Reading the interface between a minibinder and a YqcC family protein

The starting design is a helical minibinder of 64 residues: MTKREKKRELAKRILIRHHREMGDEEGLNMVLSGRSLREVVDKLIEKHPDMELFSFDDEVLSDN

Its target is a YqcC family protein from Anaerobiospirillum: MSKHHQHKKQHDRKAIAEHLQQLEDELHALELWGGSAKRPSDQVLAQLSPMGINEIEFHEWLEYVLVERFRELLEQELPLPDYMLVHTYAQEVYRGEWGKYRKLIGILQELDKLISIREAEQK

In silico complex, binder last:
Amino acid sequence: MSKHHQHKKQHDRKAIAEHLQQLEDELHALELWGGSAKRPSDQVLAQLSPMGINEIEFHEWLEYVLVERFRELLEQELPLPDYMLVHTYAQEVYRGEWGKYRKLIGILQELDKLISIREAEQK
Amino acid sequence: MTKREKKRELAKRILIRHHREMGDEEGLNMVLSGRSLREVVDKLIEKHPDMELFSFDDEVLSDN
């Protein structure tokens, strides 16, 4: 509450938390949620820097990286990223099956919008 | 088609869609003109270092 002169918009943290829950629920409905029993080791997850995250499946990245990271940031009241573009991956990963994955892709589109509060560069 | 070739084709399609969504014509042209995927991704990360991005492993980005 002490930083009231930010030059950026503020995230709607409640809406983000709600969409993270929707993402989890949809992954359950699609039978893609692995839970703690299938969680990759901390060593594997630590090696998933932005350049190396393809060592796991996309839905595993959603569960064990995206959801976990954002829930931790929300819980600790830490800053969130100000730009995200993940739904494009879902669109191509599930190409040909968009009917089955339409809801999942839609949830990711909303998360991308909720996270992406950076004003477009006007240059 | 091998598993690697399928993943590289997927990565290219994602990068095309990604640059179109961002409105990045320079990056889009790099992908469409056949620049190496490593080069395209490195440039994207350089331009947007704080973007949350699902990335590809080195095997997928390598030309060999």

The binder's first helix lies along the target's Leu85 to Val93, where binder Arg13 and Arg17 form salt bridges with target Glu92. From the fourth helix, binder Glu52 pairs with target Arg69, and binder Phe54 sits among the target's Ile53, Phe58, Trp61 and Tyr89. All structures here, and all verdicts on binding, are computed rather than measured.

1. Can you tell whether L10H, V41I, E52W and D57W damage the interface? Yes, predicted binding suffers greatly, and the start remains the running best. The variant has no reliable placement, so only the old contacts offer clues. Tryptophan cannot keep Glu52's salt bridge to target Arg69, and histidine is more polar than the leucine that rested on target Val93. Either could contribute.

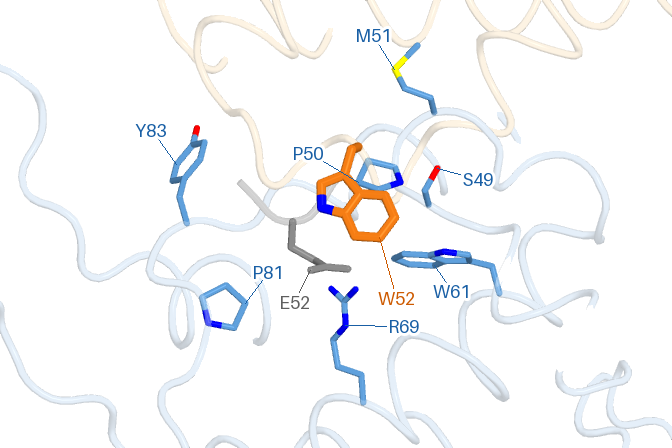
E52W is laid onto the earlier pose near target Trp61, Arg69 and Tyr83, with the old side chain gray, the new one orange and target residues blue. Throughout, dashed lines are the polar contacts of just the one model drawn; a bond that most other predictions lack is treated as absent in the text.

2. With I14V and F54L, does the binder become less sticky toward the target? No, it is predicted to become stickier, and both edits enter the running best. Binder Val14 still meets target Tyr89 and Glu92. Binder Leu54 loses target Ile53 but keeps its aromatic neighbours and its backbone hydrogen bond to target Tyr89. Both smaller side chains suit these hydrophobic contacts, though some packing disappears elsewhere and the contacts do not explain the gain.

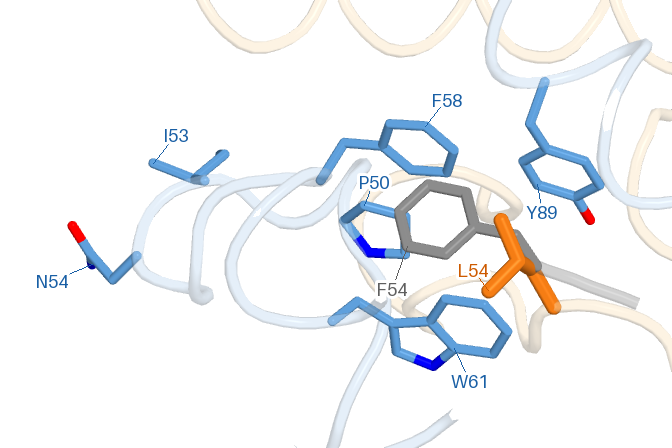
F54L is shown among target Ile53, Phe58, Trp61 and Tyr89.

3. Would you expect H18Q and D57P to loosen the binder's hold? Yes, the modelled hold loosens. Binder Gln18 stays against target Leu85 and Thr88, but lacks the histidine's hydrogen bond to Thr88 and its contact with target Tyr89. Binder Pro57 touches target Asn54, where the aspartate touched Gly52. The missing hydrogen bond may matter, but the proline's effect cannot be separated from it.

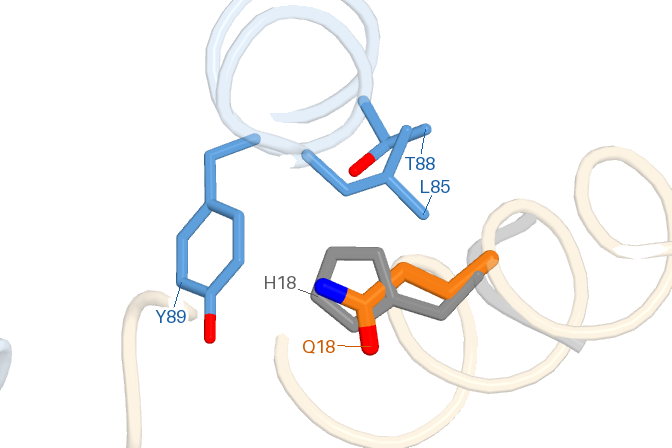
H18Q is shown beside target Leu85, Thr88 and Tyr89.

4. Could R17Y, E21D, E52G and E59A cost the binder some of its grip? Yes, the predicted grip loosens sharply, with no dependable bound structure. The edits remove the charges that pair binder Arg17 with target Glu92 and binder Glu52 with target Arg69. Glycine also tends to destabilize helices, so both attraction and shape may suffer.

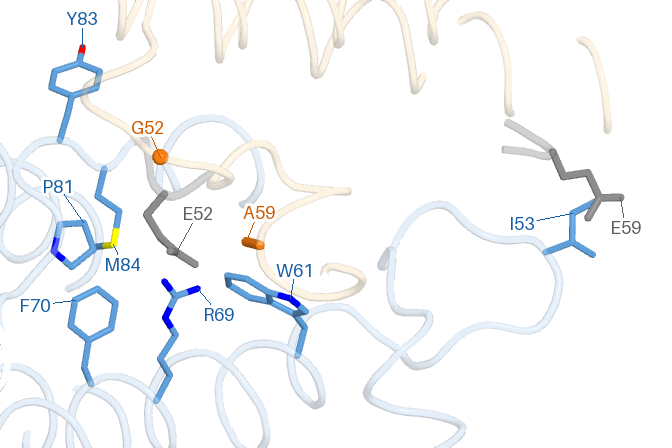
E52G and E59A are laid onto the earlier pose near target Ile53, Arg69 and Phe70.

5. Do R13A, E52D, L53F and L54A damage the interface? Yes, binding is expected to suffer badly, and the binder's position becomes uncertain. Alanine offers much less than Leu54 to the target's Phe58, Trp61 and Tyr89, while aspartate shortens the acid that reached target Arg69. An underfilled hydrophobic site is one plausible cause among several.

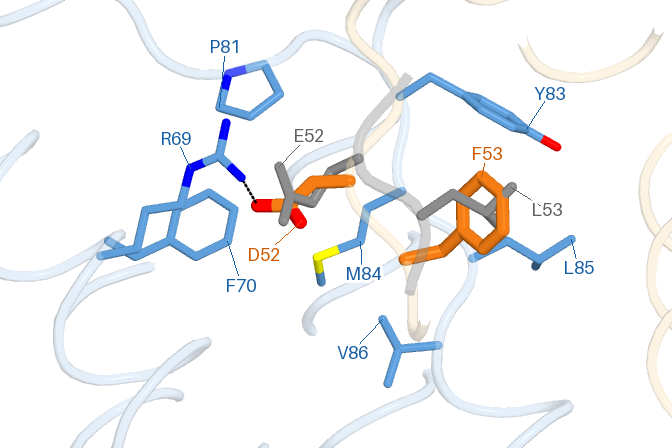
E52D and L53F are shown near target Arg69, Phe70, Tyr83 and Leu85.

6. With K3M and L53G, does the binder become less sticky? Yes, it is predicted to be far less sticky, and no clear docking emerges. The old contacts give little warning: binder Lys3 has no lasting partner, and binder Leu53 only grazes target Leu85 and Tyr89. Glycine may instead unsettle the short helix that presents the binder's Glu52 and Leu54.

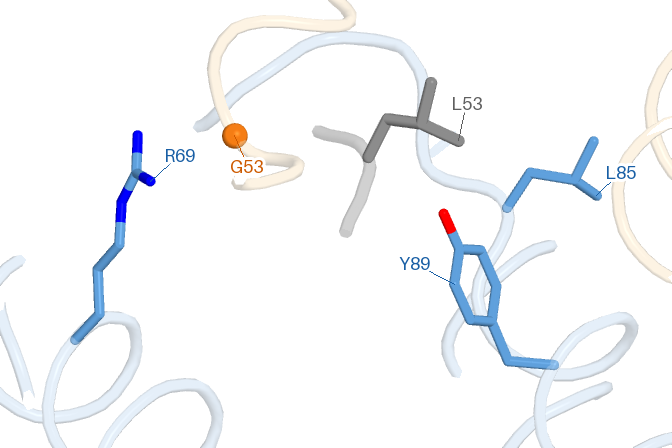
L53G is laid onto the earlier pose near target Arg69, Leu85 and Tyr89.

7. Would you expect R4W, L10H, R17H and H18Y to loosen the hold? Yes, the computed hold weakens greatly, leaving the new contacts unknown. Histidine is shorter than Arg17 and mostly neutral, making it a poor salt-bridge partner for target Glu92. Tyrosine may be too long to repeat His18's hydrogen bond to target Thr88. No single edit can be blamed.

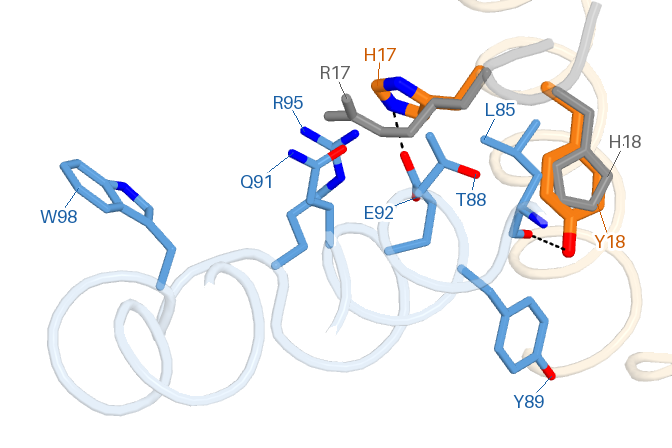
R17H and H18Y are shown facing target Thr88, Tyr89, Gln91 and Glu92.

8. Could M51I and E59G cost the binder some grip? Yes, the predicted loss is large. Binder Ile51 rests on target Tyr83 as the methionine did, while Gly59 gives up the glutamate's contact with target Ile53. Binder Met22 gains target Leu85. These small shifts hardly explain the drop, though a beta-branched residue in the helix or a floppier loop might contribute.

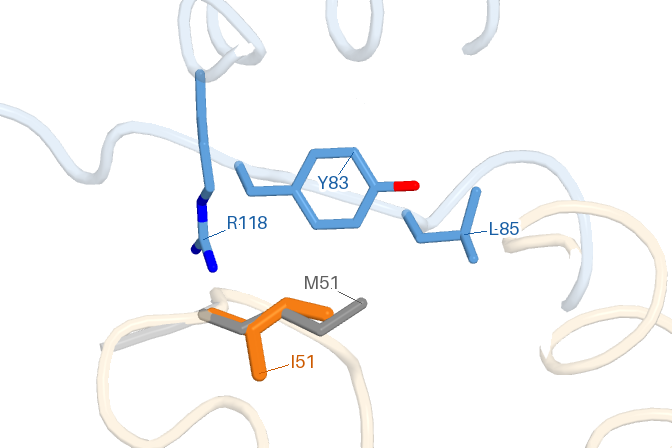
M51I is shown with target Tyr83, Leu85 and Arg118.

9. Can you tell whether R4L and D50E harm the interface? Yes, modelled binding suffers. Binder Leu4 loses the arginine's contact with target Ile53. Binder Glu50 keeps the salt bridge to target Arg118 and reaches target Tyr83, but nearby binder Glu52 loses its bridge to target Arg69 and its backbone hydrogen bond with Tyr83. Those losses may outweigh the added packing.

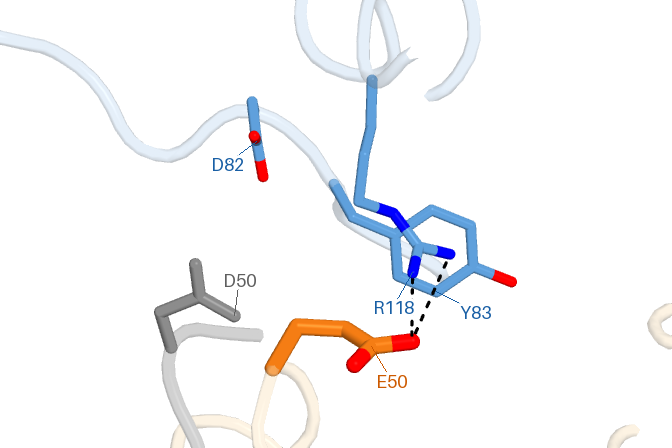
D50E is shown beside target Asp82, Tyr83 and Arg118.

10. With L54D and F56Y, is the binder less sticky? Yes, it is computed to be much less sticky, and it cannot be placed with confidence. Aspartate brings a charge to where Leu54 lay among the target's aromatic rings, and burying an unpaired charge is costly. That is a likely cause, though the hydroxyl added to binder Phe56, which touched target Met51 and Tyr89, could also interfere.

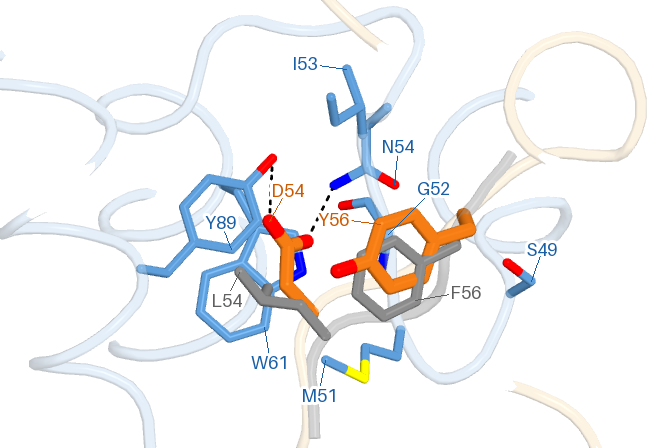
L54D and F56Y are shown near target Met51, Trp61 and Tyr89.

11. Would you expect K7N, R13K, L54V and V60I to loosen the hold? Yes, the predicted hold is far looser, with no trustworthy arrangement of the complex. Binder Lys7 and Val60 only brushed the target, so suspicion falls more on the other edits. Valine may not reach target Phe58 and Trp61 as leucine did, and lysine may fit differently against target Glu92.

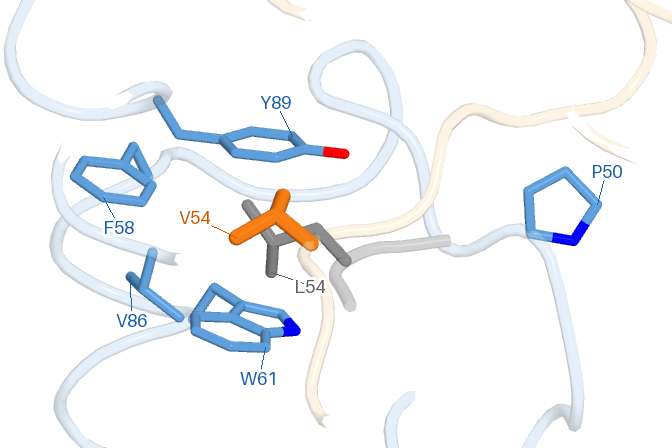
L54V is shown among target Phe58, Trp61, Val86 and Tyr89.

12. Could H18Q, M30E, L54F and D57P cost the binder some grip? No, the predicted grip tightens greatly, and this variant becomes the running best. The restored Phe54 sits differently, keeping target Trp61 but trading Phe58 and Tyr89 for the target's Met51, Pro81, Met84 and Val86. Binder Gln18 hydrogen-bonds to target Thr88, Pro57 lies against target Asn54 and Glu55, and Glu30, like the methionine before it, has no steady partner. The salt bridges to target Arg69 and Arg118 disappear. Since H18Q and D57P alone fare worse in variant 3, the turnaround depends on adding L54F, M30E or both. The ring's new hydrophobic seat is the likelier explanation.

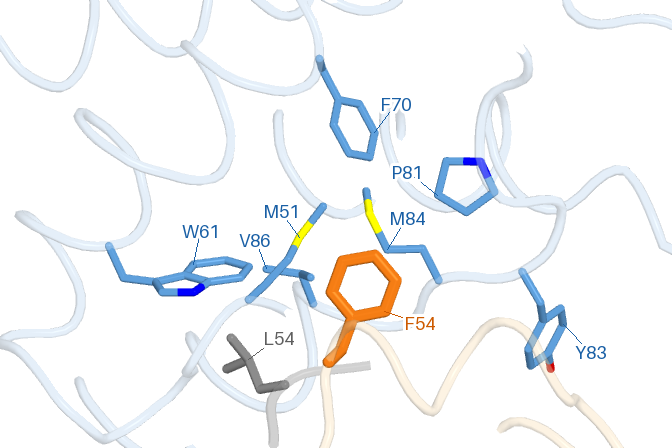
L54F is shown among target Met51, Trp61, Pro81, Met84 and Val86.

13. Do E21D and D50P damage the interface? Yes, computed binding suffers heavily. Binder Glu21 rested on target His87, which the shorter aspartate only skims. Binder Pro50 meets target Tyr83 but gives up Asp50's contact with target Pro81 and its hydrogen bond to the backbone of target Asp82. Lost reach and lost hydrogen bonding may both count.

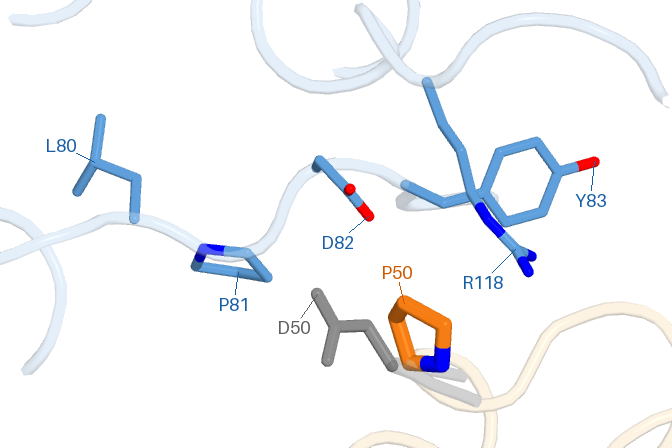
D50P is shown beside target Pro81, Asp82 and Tyr83.

14. With R17Y and M22W, does the binder become less sticky? Yes, it is predicted to be far less sticky, and where it would sit is unclear. Binder Arg17 paired with target Glu92 while lying along target Thr88, Gln91 and Trp98, a double role that neutral tyrosine cannot fill. Tryptophan may also be too bulky where Met22 met target Tyr83.

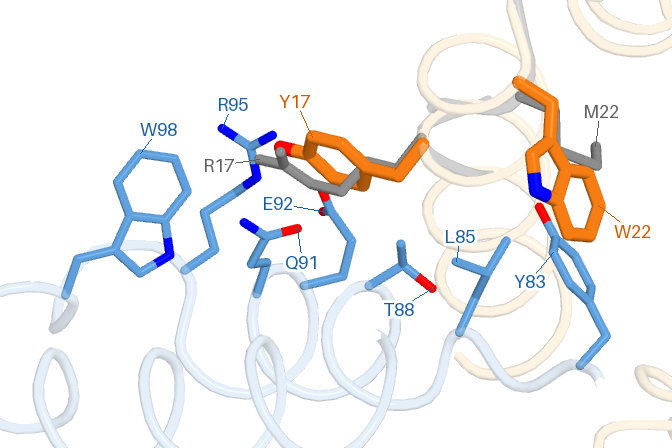
R17Y and M22W are laid onto the earlier pose near target Tyr83, Glu92 and Trp98.

15. Would you expect K7S, M22F, S55W and F56L to loosen the hold? Yes, the modelled hold weakens severely, and no convincing complex forms. Binder Phe56 loses the ring that met target Tyr89, while flexible Met22 becomes a rigid aromatic beside target Tyr83. Either may spoil the fit, as may a large tryptophan where binder Ser55 had no lasting contact.

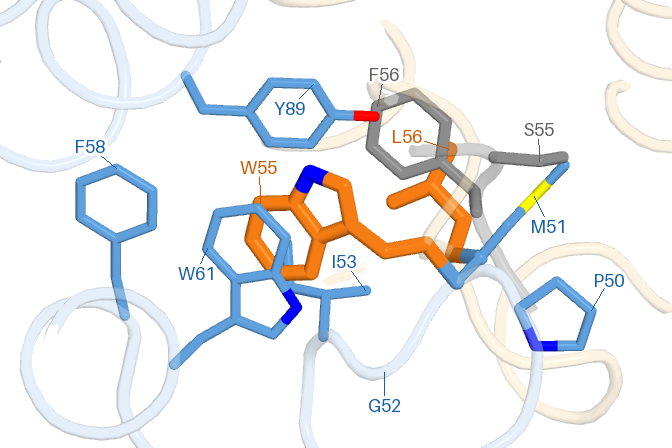
S55W and F56L are shown near target Met51, Phe58, Trp61 and Tyr89.

16. Could M22Y and F56I cost the binder some grip? Yes, the expected grip is far weaker, with no reliable structure to inspect. As in variant 15, a ring replaces the methionine facing target Tyr83, and an aliphatic side chain replaces the ring facing target Tyr89. This suggests that shape matters at one or both sites, without showing which.

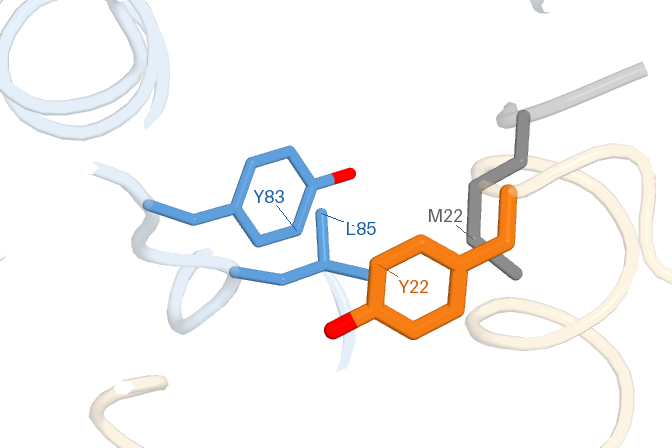
M22Y is shown beside target Tyr83 and Leu85.

17. Can you tell whether R13Q and E21M damage the interface? Yes, predicted binding suffers. Binder Gln13 still touches target Glu92 but cannot form the arginine's salt bridge. Binder Met21 keeps the contact with target His87 and adds target Leu85. One reading is that the extra packing fails to repay the lost charge pair.

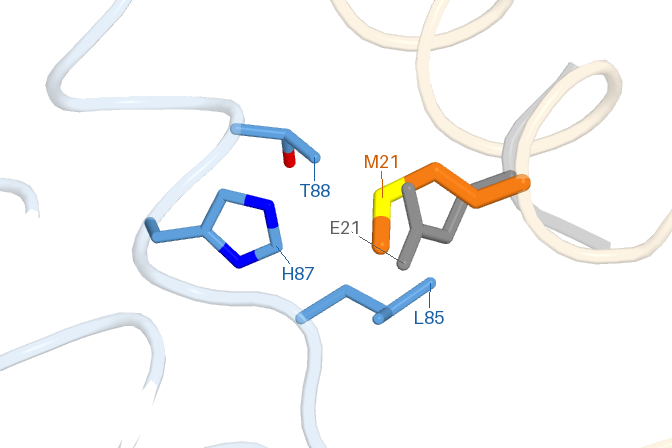
E21M is shown with target Leu85, His87 and Thr88.

The overall best is variant 12, which is predicted to bind far better than the start. It carries I14V, H18Q, M30E and D57P, with position 54 returned to phenylalanine: MTKREKKRELAKRVLIRQHREMGDEEGLNEVLSGRSLREVVDKLIEKHPDMELFSFPDEVLSDN

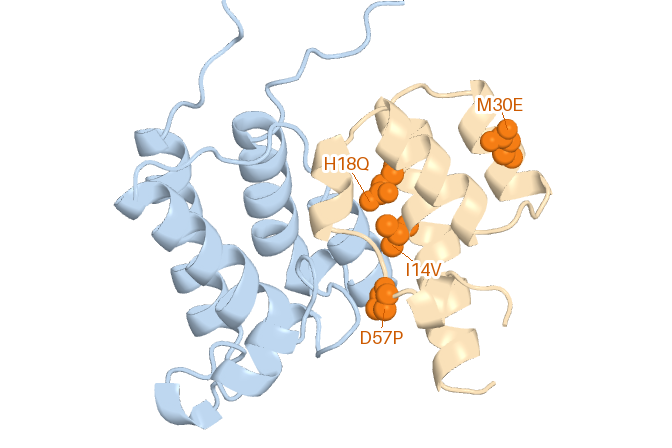
The final complex shows the target in pale blue and the binder in pale orange, with side chains that differ from the start as orange spheres.

For this target, the predictions favor a binder that engages two neighbouring surfaces. Along the target helix bearing Thr88 and Glu92, they favor arginines at binder positions 13 and 17 to pair with the glutamate, a compact hydrophobic residue at 14, and a hydrogen-bonding partner for the threonine at 18. At the hydrophobic site around target Trp61, they favor a large nonpolar residue at binder position 54, with leucine or phenylalanine serving according to the accompanying edits. The best design supports these contacts with Met22 on target Tyr83, Asp50 bonded to the backbone of target Asp82, Phe56 on target Tyr89, and Pro57 beside target Asn54 and Glu55. It does without the salt bridges to target Arg69 and Arg118.

The predictions disfavor designs with a small or charged residue at binder position 54, rings at 17 or 22, replacements for Phe56, or glycine or proline in the fourth helix. Each of those edits comes with others, so treat them as cautions rather than proven causes.